The target is an O-methyltransferase from Leeuwenhoekiella, with the sequence: MFKKIKRIVNELRVNQRKTLAAQEKNRYAQEQVYASNKLSAILPKSHFIPETGWSMTPKALLHCLNIIQIQKATTIIEFGSGASTIYIAQILKNQGVDATFYSVESDLDWKAAIEKQLEVLGLDTYVSLVHCPIVRVSKELLYKEQQTWYDTKVLSNEIGAAIFDFVLVDGPFGGSTPYARYSAYPFLKDHSHTDTVWFLDDTGRPMEREIIQTWQAKSNLNVSLYKRYGVMASASKFDASPYAFQ

The starting design is a 73-residue helical minibinder: GYAAEAERAFRKLRAVMFELVNSPDPEDRAAAAEILEKLEKIVELRPGGRLSDDDVHIFSDEDFARADRVMAR

Backbone model:
Amino acid sequence: MFKKIKRIVNELRVNQRKTLAAQEKNRYAQEQVYASNKLSAILPKSHFIPETGWSMTPKALLHCLNIIQIQKATTIIEFGSGASTIYIAQILKNQGVDATFYSVESDLDWKAAIEKQLEVLGLDTYVSLVHCPIVRVSKELLYKEQQTWYDTKVLSNEIGAAIFDFVLVDGPFGGSTPYARYSAYPFLKDHSHTDTVWFLDDTGRPMEREIIQTWQAKSNLNVSLYKRYGVMASASKFDASPYAFQ
Amino acid sequence: GYAAEAERAFRKLRAVMFELVNSPDPEDRAAAAEILEKLEKIVELRPGGRLSDDDVHIFSDEDFARADRVMAR
């Protein structure tokens, strides 16, 4: 009798864990559907941007657009071009915002593909798409075993004395070197102010999570971790996360 | 460096897929869909995001030949 009862209780616990996991998976999927619906209203109906496991999620993209719109970011830089480049450029065009937007891309073929889409959409004047090669990272900008990052001579020539309201980090390619995305903060901290928002994609991966936690320790800013990305900003900063579901 | 062949292949075919996905030519859109499926598969084989040169075989010779034709346009 007691062995049967213990087995039944254990089976109920396992089934409860499966039900909770399925509910969380469904909540996460609903967040992506909500965000995808909002994003689809921004571009022409015939224009398709693939939503993939290797690109920013719809929720991450919508969160970036919320930061720009709600926090009125007008000086913006992203590392790694892609869907974000197109959506951000479109929002800036639609709002008539006098903004400065740099998109840094190391891959010439990818840059050319993004440029063609920007031209087709009439967005090419709403972003400065910067080819920046990957080189050996300087001692001042590296973390642990990191070997490479963007060429800072090219970056400095392009951005000059700009002070950024929003920094979106989705490059370099995360597998190219250990801690590939670390250097954005040490490079741009003097190009920032107290209200600058830092966004790091792929913080579901251990190295990217360690990156943003290390930035937090060096900056006295707060970090919010979402399933696949993290946001670092002042504690007093307005929460721009999408409303779909907490 | 590490997995440099796989990374170059991924980047090239990703750029080609992105160029073809909105083409008015339905054969281009079909090719984009095939390339996209392979790009997703290579990422699924390496959870944690690190590519391996062992996975380059997912892409066929025809994938690369099409990429060369598209990039020459």
């Amino acid at each position: 009798m007691f062995k049967k009862i213990k087995r039944i209780v254990n089976e109920l616990r396992v089934n409860q864990r499966k039900t909770l996991a399925a509910q969380e998976k469904n909540r996460y999927a609903q967040e992506q559907v909500y965000a995808s619906n909002k994003l689809s209203a921004i571009l022409p109906k015939s224009h398709f941007i693939p939503e993939t496991g290797w690109s920013m999620t719809p929720k991450a993209l919508l969160h970036c657009l919320n930061i720009i719109q709600i926090q009125k970011a007008t000086t913006i830089i992203e590392f790694g071009s892609g869907a974000s480049t197109i959506y951000i450029a479109q929002i800036l065009k639609n709002q008539g915002v006098d903004a400065t937007f740099y998109s840094v891309e190391s891959d010439l073929d990818w840059k050319a593909a993004i440029e063609k889409q920007l031209e087709v959409l009439g967005l090419d004047t709403y972003v400065s798409l910067v080819h920046c090669p990957i080189v050996r990272v300087s001692k001042e900008l590296l973390y642990k075993e990191q070997q490479t990052w963007y060429d800072t001579k090219v970056l400095s020539n392009e951005i000059g004395a700009a002070i950024f309201d929003f920094v979106l980090v989705d490059g370099p390619f995360g597998g190219s070197t250990p801690y590939a995305r670390y250097s954005a903060y040490p490079f741009l901290k003097d190009h920032s102010h107290t209200d600058t928002v830092w966004f790091l994609d792929d913080t579901g991966r251990p190295m990217e999570r360690e990156i943003i936690q290390t930035w937090q320790a060096k900056s006295n800013l707060n970090v919010s971790l979402y399933k696949r990305y993290g946001v670092m900003a002042s504690a007093s900063k307005f929460d721009a996360s999408p409303y779909a579901f907490q | 460096g590490y997995a440099a062949e796989a990374e170059r292949a991924f980047r090239k075919l990703r750029a080609v897929m992105f160029e073809l996905v909105n083409s008015p030519d339905p054969e281009d859109r079909a090719a984009a869909a095939e390339i996209l499926e392979k790009l997703e598969k290579i990422v699924e084989l390496r959870p944690g995001g690190r590519l391996s040169d062992d996975d380059v075989h997912i892409f066929s010779d025809e994938d690369f030949a099409r990429a060369d034709r598209v990039m020459a346009r």

The site offers a nonpolar surface formed by target residues Phe48, Pro50, Trp54, Trp110, Ile114 and Phe173, together with the charged Asp107, Asp109 and Lys116. The binder's first helix makes most of the contacts, and its second helix meets the target from Pro50 to Trp54. All structures and outcomes here come from a predictive model rather than from measurement, so real binding may differ. Each trial makes one mutation in the reference, the best design so far.

Trial 1 puts leucine in place of Ala15, and predicted binding is weaker. This first-helix alanine rests against the target's Asp109 and Trp110. The mutant cannot be placed reliably on the target, so its contacts are unknown, but there may be too little room for leucine.

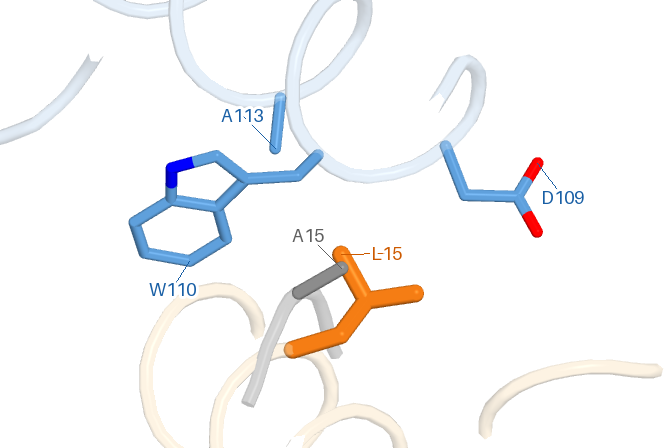
Leucine in place of Ala15 near target Asp109 and Trp110, with the old side chain gray, the new one orange and the target's residues blue. Here and below, any dashes link polar atoms that lie close in one sampled model; the text goes by what most predictions agree on, which may be fewer bonds.

With asparagine in place of Arg11 in trial 2, predicted affinity rises sharply. The arginine, in the first helix, forms a salt bridge with the target's Asp107. Asparagine gives up the charge pair but touches both Asp107 and the target's Phe173, while binder Phe18 gains contact with target Ile49. The shorter side chain may let the helix settle more snugly. This design becomes the reference.

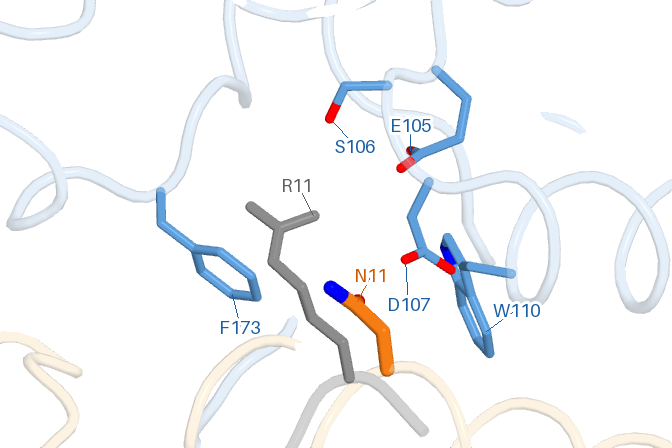
Asparagine in place of Arg11, beside target Asp107, Trp110 and Phe173.

Trial 3 introduces aspartate in place of Gly48, and computed binding goes up. The backbone of this loop glycine hydrogen-bonds to the target's Arg205. Aspartate only grazes target Gly175 and Arg205, and the backbone of binder Pro47 takes over the bond. A small loop shift or attraction between opposite charges could be responsible. The mutation is carried forward.

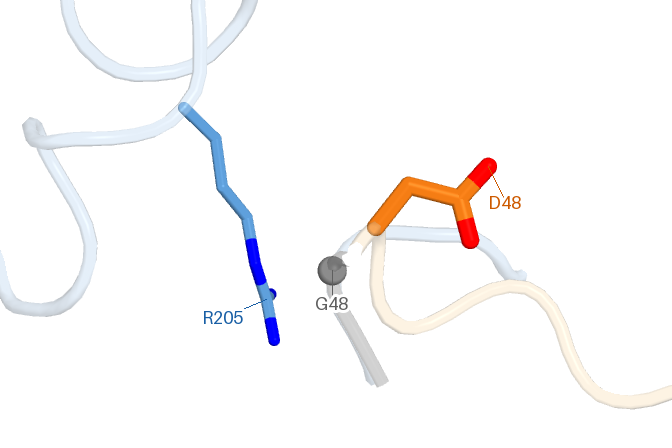
Aspartate in place of Gly48, near target Arg205.

In trial 4, glutamate in place of Asp28 has a strongly negative predicted effect. Neither side chain makes a lasting target contact from this second-helix position. The bond from binder Pro47 to target Arg205 is lost, but the contacts do not explain how so conservative a change would cause that.

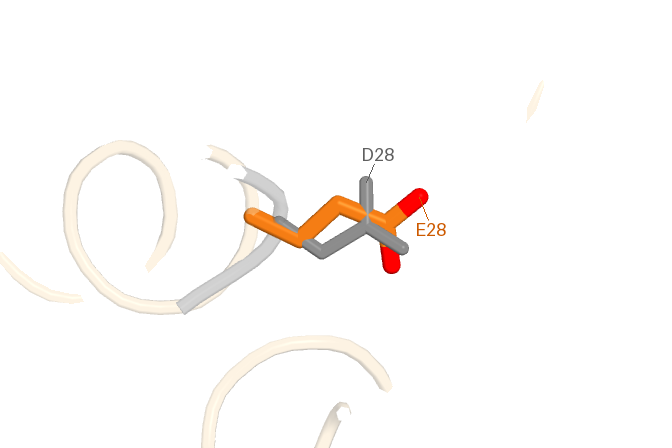
Glutamate in place of Asp28, with no target residue close enough to show.

Trial 5 tests arginine in place of Glu19, and predicted affinity falls steeply. The glutamate, late in the first helix, forms a salt bridge with the target's Lys116, whereas arginine lies against target Ala113. The Pro47 bond to the target also disappears. Reversing the charge probably turns attraction to the lysine into repulsion.

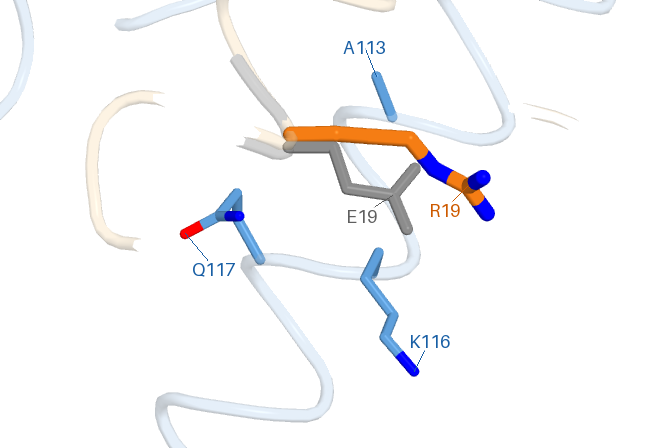
Arginine in place of Glu19, with target Ala113, Lys116 and Gln117.

Trial 6 returns arginine in place of Asn11, and predicted binding is much weaker. In the current reference, asparagine hydrogen-bonds to target Asp107 and touches target Phe173. Arginine recovers its salt bridge but loses Phe173. Elsewhere, binder Leu36 gains contact with target Pro50, while binder Phe18 leaves target Ile49 and Pro47 loses its bond. As in trial 2, fit seems to matter more here than charge pairing.

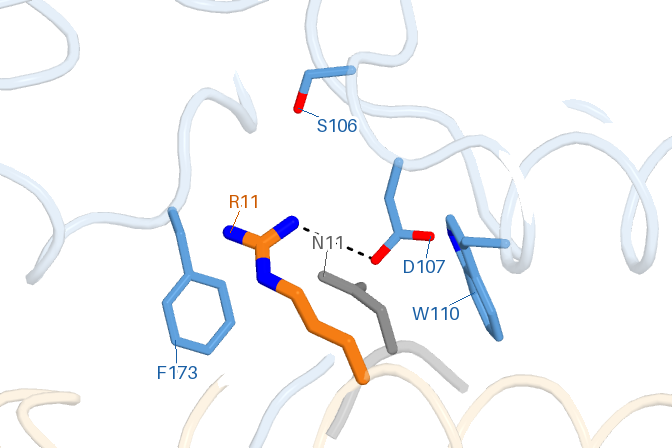
Arginine in place of Asn11, beside target Asp107, Trp110 and Phe173.

With glutamate in place of Arg14 in trial 7, computed binding goes down a long way. This first-helix arginine lies against the target's Trp54 and Trp110, and the mutant has no dependable predicted placement. Electron-rich tryptophan rings generally favor a neighboring positive charge, so a carboxylate is probably a poor match.

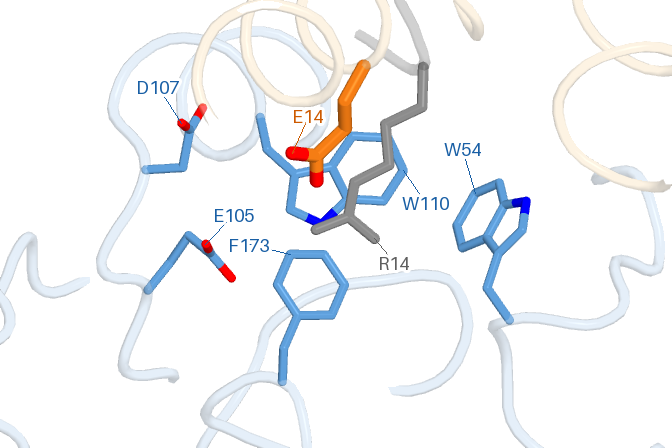
Glutamate in place of Arg14, laid onto the earlier design's pose near target Trp54, Asp107 and Trp110.

Trial 8 puts isoleucine in place of Arg14, and the predicted effect is again strongly negative. The complex is once more too uncertain to yield contacts. Since a nonpolar substitute also fares badly, the two target tryptophans may need arginine's reach, its flat cationic tip, or both.

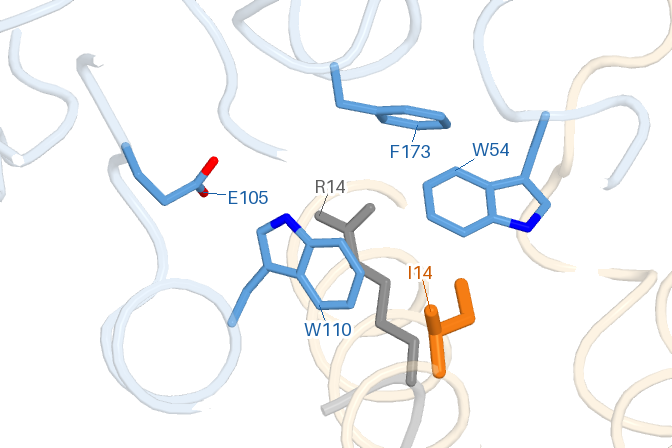
Isoleucine in place of Arg14, with target Trp54, Trp110 and Phe173.

In trial 9, isoleucine in place of Arg50 leaves predicted affinity about the same. The loop arginine only brushes the target's Gly175, and isoleucine sits against it more fully. That added contact brings no evident benefit, so the reference keeps arginine.

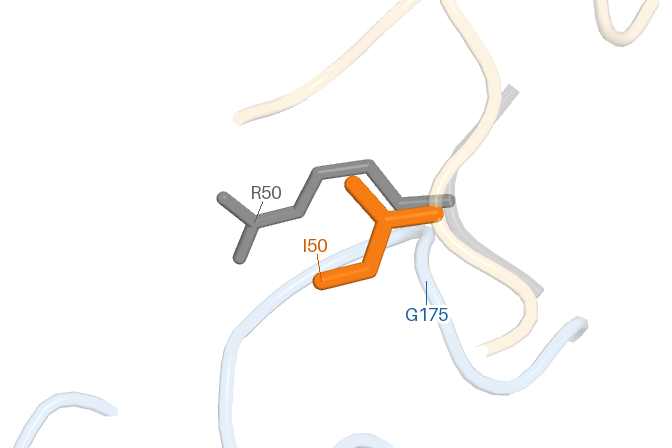
Isoleucine in place of Arg50, near target Gly175.

Trial 10 introduces phenylalanine in place of Val21, and computed binding goes down. From the end of the first helix, both side chains contact the target's Phe48 and Pro50. The ring finds no new partner and may be too bulky for a space that valine already fills.

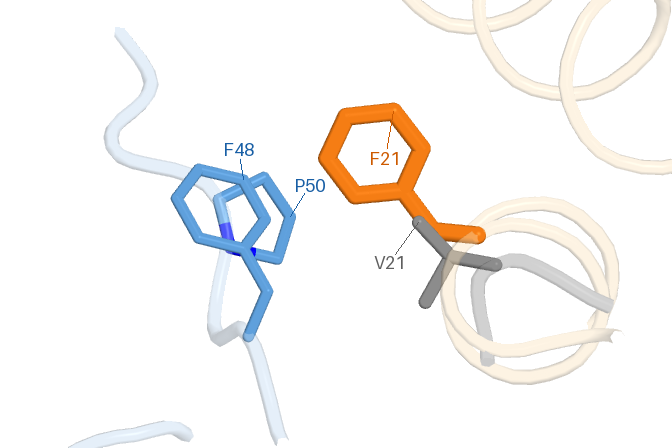
Phenylalanine in place of Val21, beside target Phe48 and Pro50.

Trial 11 tests asparagine in place of Leu36, and predicted binding is stronger. In the reference, this second-helix leucine makes only glancing contact with target Pro50 and Thr52. Asparagine hydrogen-bonds to target Trp54, presumably at the ring NH, which may be worth more than loose nonpolar contact. Binder Phe18 also gains target Trp54 while losing target Ile86 and Gln117, and binder Arg50 settles against target Gly175. This design is the new reference.

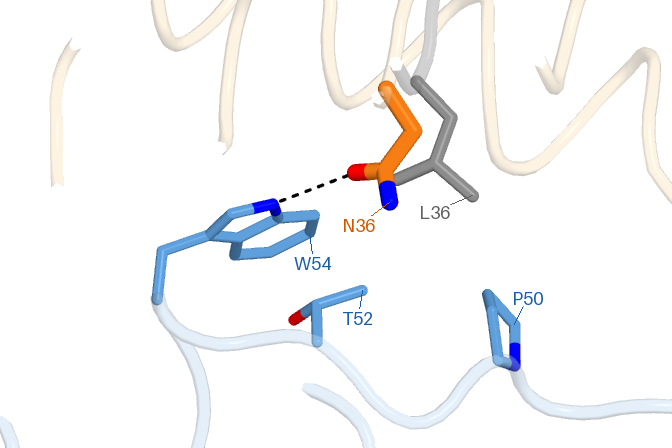
Asparagine in place of Leu36, with target Pro50, Thr52 and Trp54.

Trial 12 returns glycine in place of Asp48, and computed binding is essentially unchanged. Aspartate scarcely reaches the target's Arg205, whereas glycine bonds to it through the backbone, replacing the bond from binder Pro47. Binder Gly49 loses a backbone hydrogen bond to target Gly175, and target Trp54 trades contact with binder Phe18 for binder Glu40. Aspartate stays, but its earlier advantage seems to depend on the surrounding sequence.

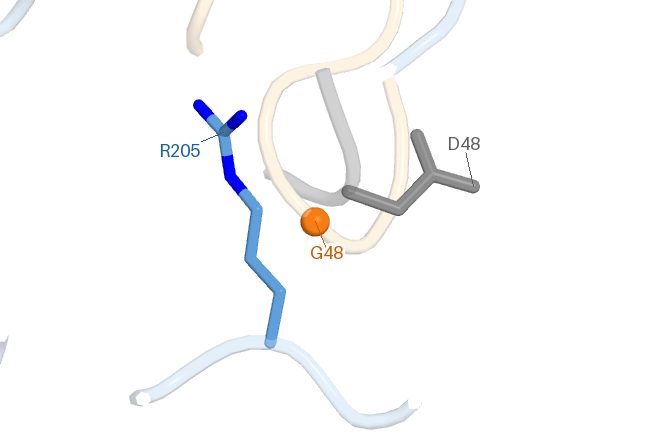
Glycine in place of Asp48, near target Arg205.

With tyrosine in place of Pro47 in trial 13, predicted affinity falls sharply. Tyrosine leans on the target's Arg205 but lacks proline's backbone hydrogen bond to it. Binder Gly49 loses its bond to target Gly175, binder Asn22 stops resting on target Phe48, and target Phe173 contacts binder Arg46 instead of Asn11. Proline's rigid ring may hold the loop in a shape suited to backbone bonding.

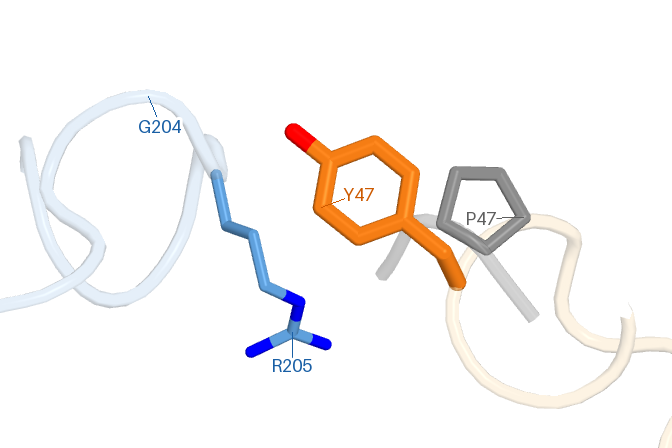
Tyrosine in place of Pro47, beside target Gly204 and Arg205.

Trial 14 puts proline in place of Asp48, and predicted binding is far weaker. Both residues only skim the target, but binder Arg50 now loses its hold on target Gly175, and binder Phe18 leaves target Trp54. Since glycine and aspartate are both tolerated, proline's restricted backbone angles are a likelier cause than the missing charge.

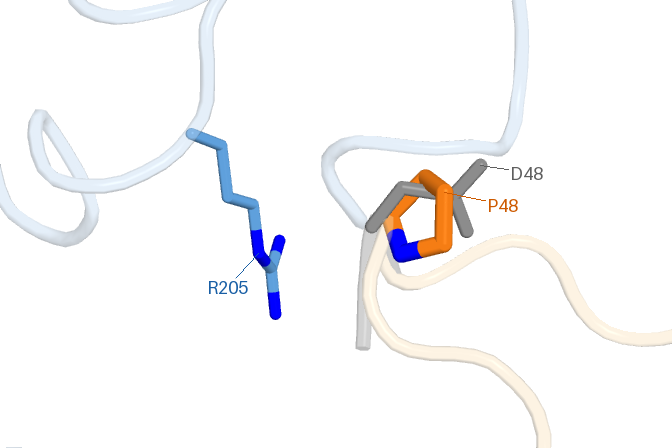
Proline in place of Asp48, near target Arg205.

In trial 15, tyrosine in place of Lys12 has a roughly neutral predicted effect. The first-helix lysine hardly meets the target's Asp109, while tyrosine lies against it. However, binder Met71 loses its own contact with Asp109, and binder Phe18 leaves target Trp54. The changes may cancel, and lysine is retained.

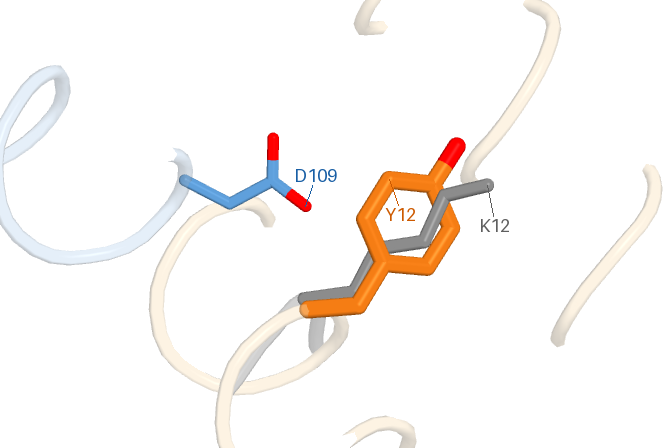
Tyrosine in place of Lys12, beside target Asp109.

The best design carries asparagine in place of Arg11, aspartate in place of Gly48 and asparagine in place of Leu36. Its interface is modelled with confidence, and its predicted binding is far stronger than that of the starting design.

Its sequence is: GYAAEAERAFNKLRAVMFELVNSPDPEDRAAAAEINEKLEKIVELRPDGRLSDDDVHIFSDEDFARADRVMAR

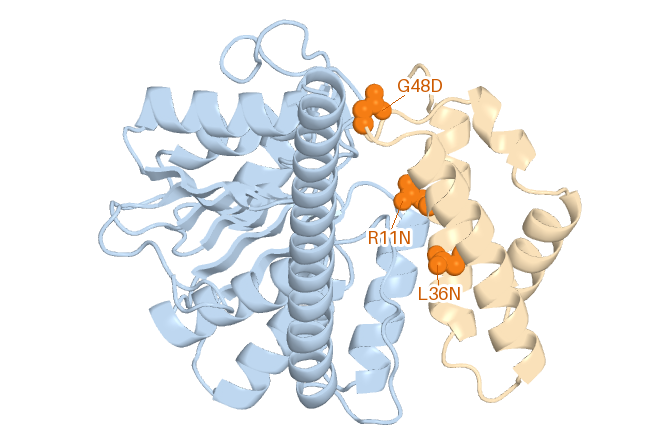
The whole final complex, with the target pale blue, the binder pale orange and the side chains that differ from the start as orange spheres.

Against this target, the predictions favor a helix that covers the nonpolar surface with binder Phe10, Met17, Phe18 and Val21, although of these only Val21 is varied here. The same helix does best with a compact polar asparagine at position 11 for target Asp107 and Phe173, an arginine at 14 for target Trp54 and Trp110, a small residue at 15, and an acidic one at 19 for target Lys116. On the second helix, they favor a hydrogen-bonding side chain at 36 for target Trp54. The following binder loop engages target Arg205 and Gly175 mainly through its backbone, with proline preferred at 47 and aspartate or glycine at 48.

The predictions disfavor arginine at binder positions 11 and 19, glutamate or isoleucine at 14, added bulk at 15 or 21, tyrosine at 47 and proline at 48. They also favor keeping the binder's Asp28, even though it makes no steady contact with the target.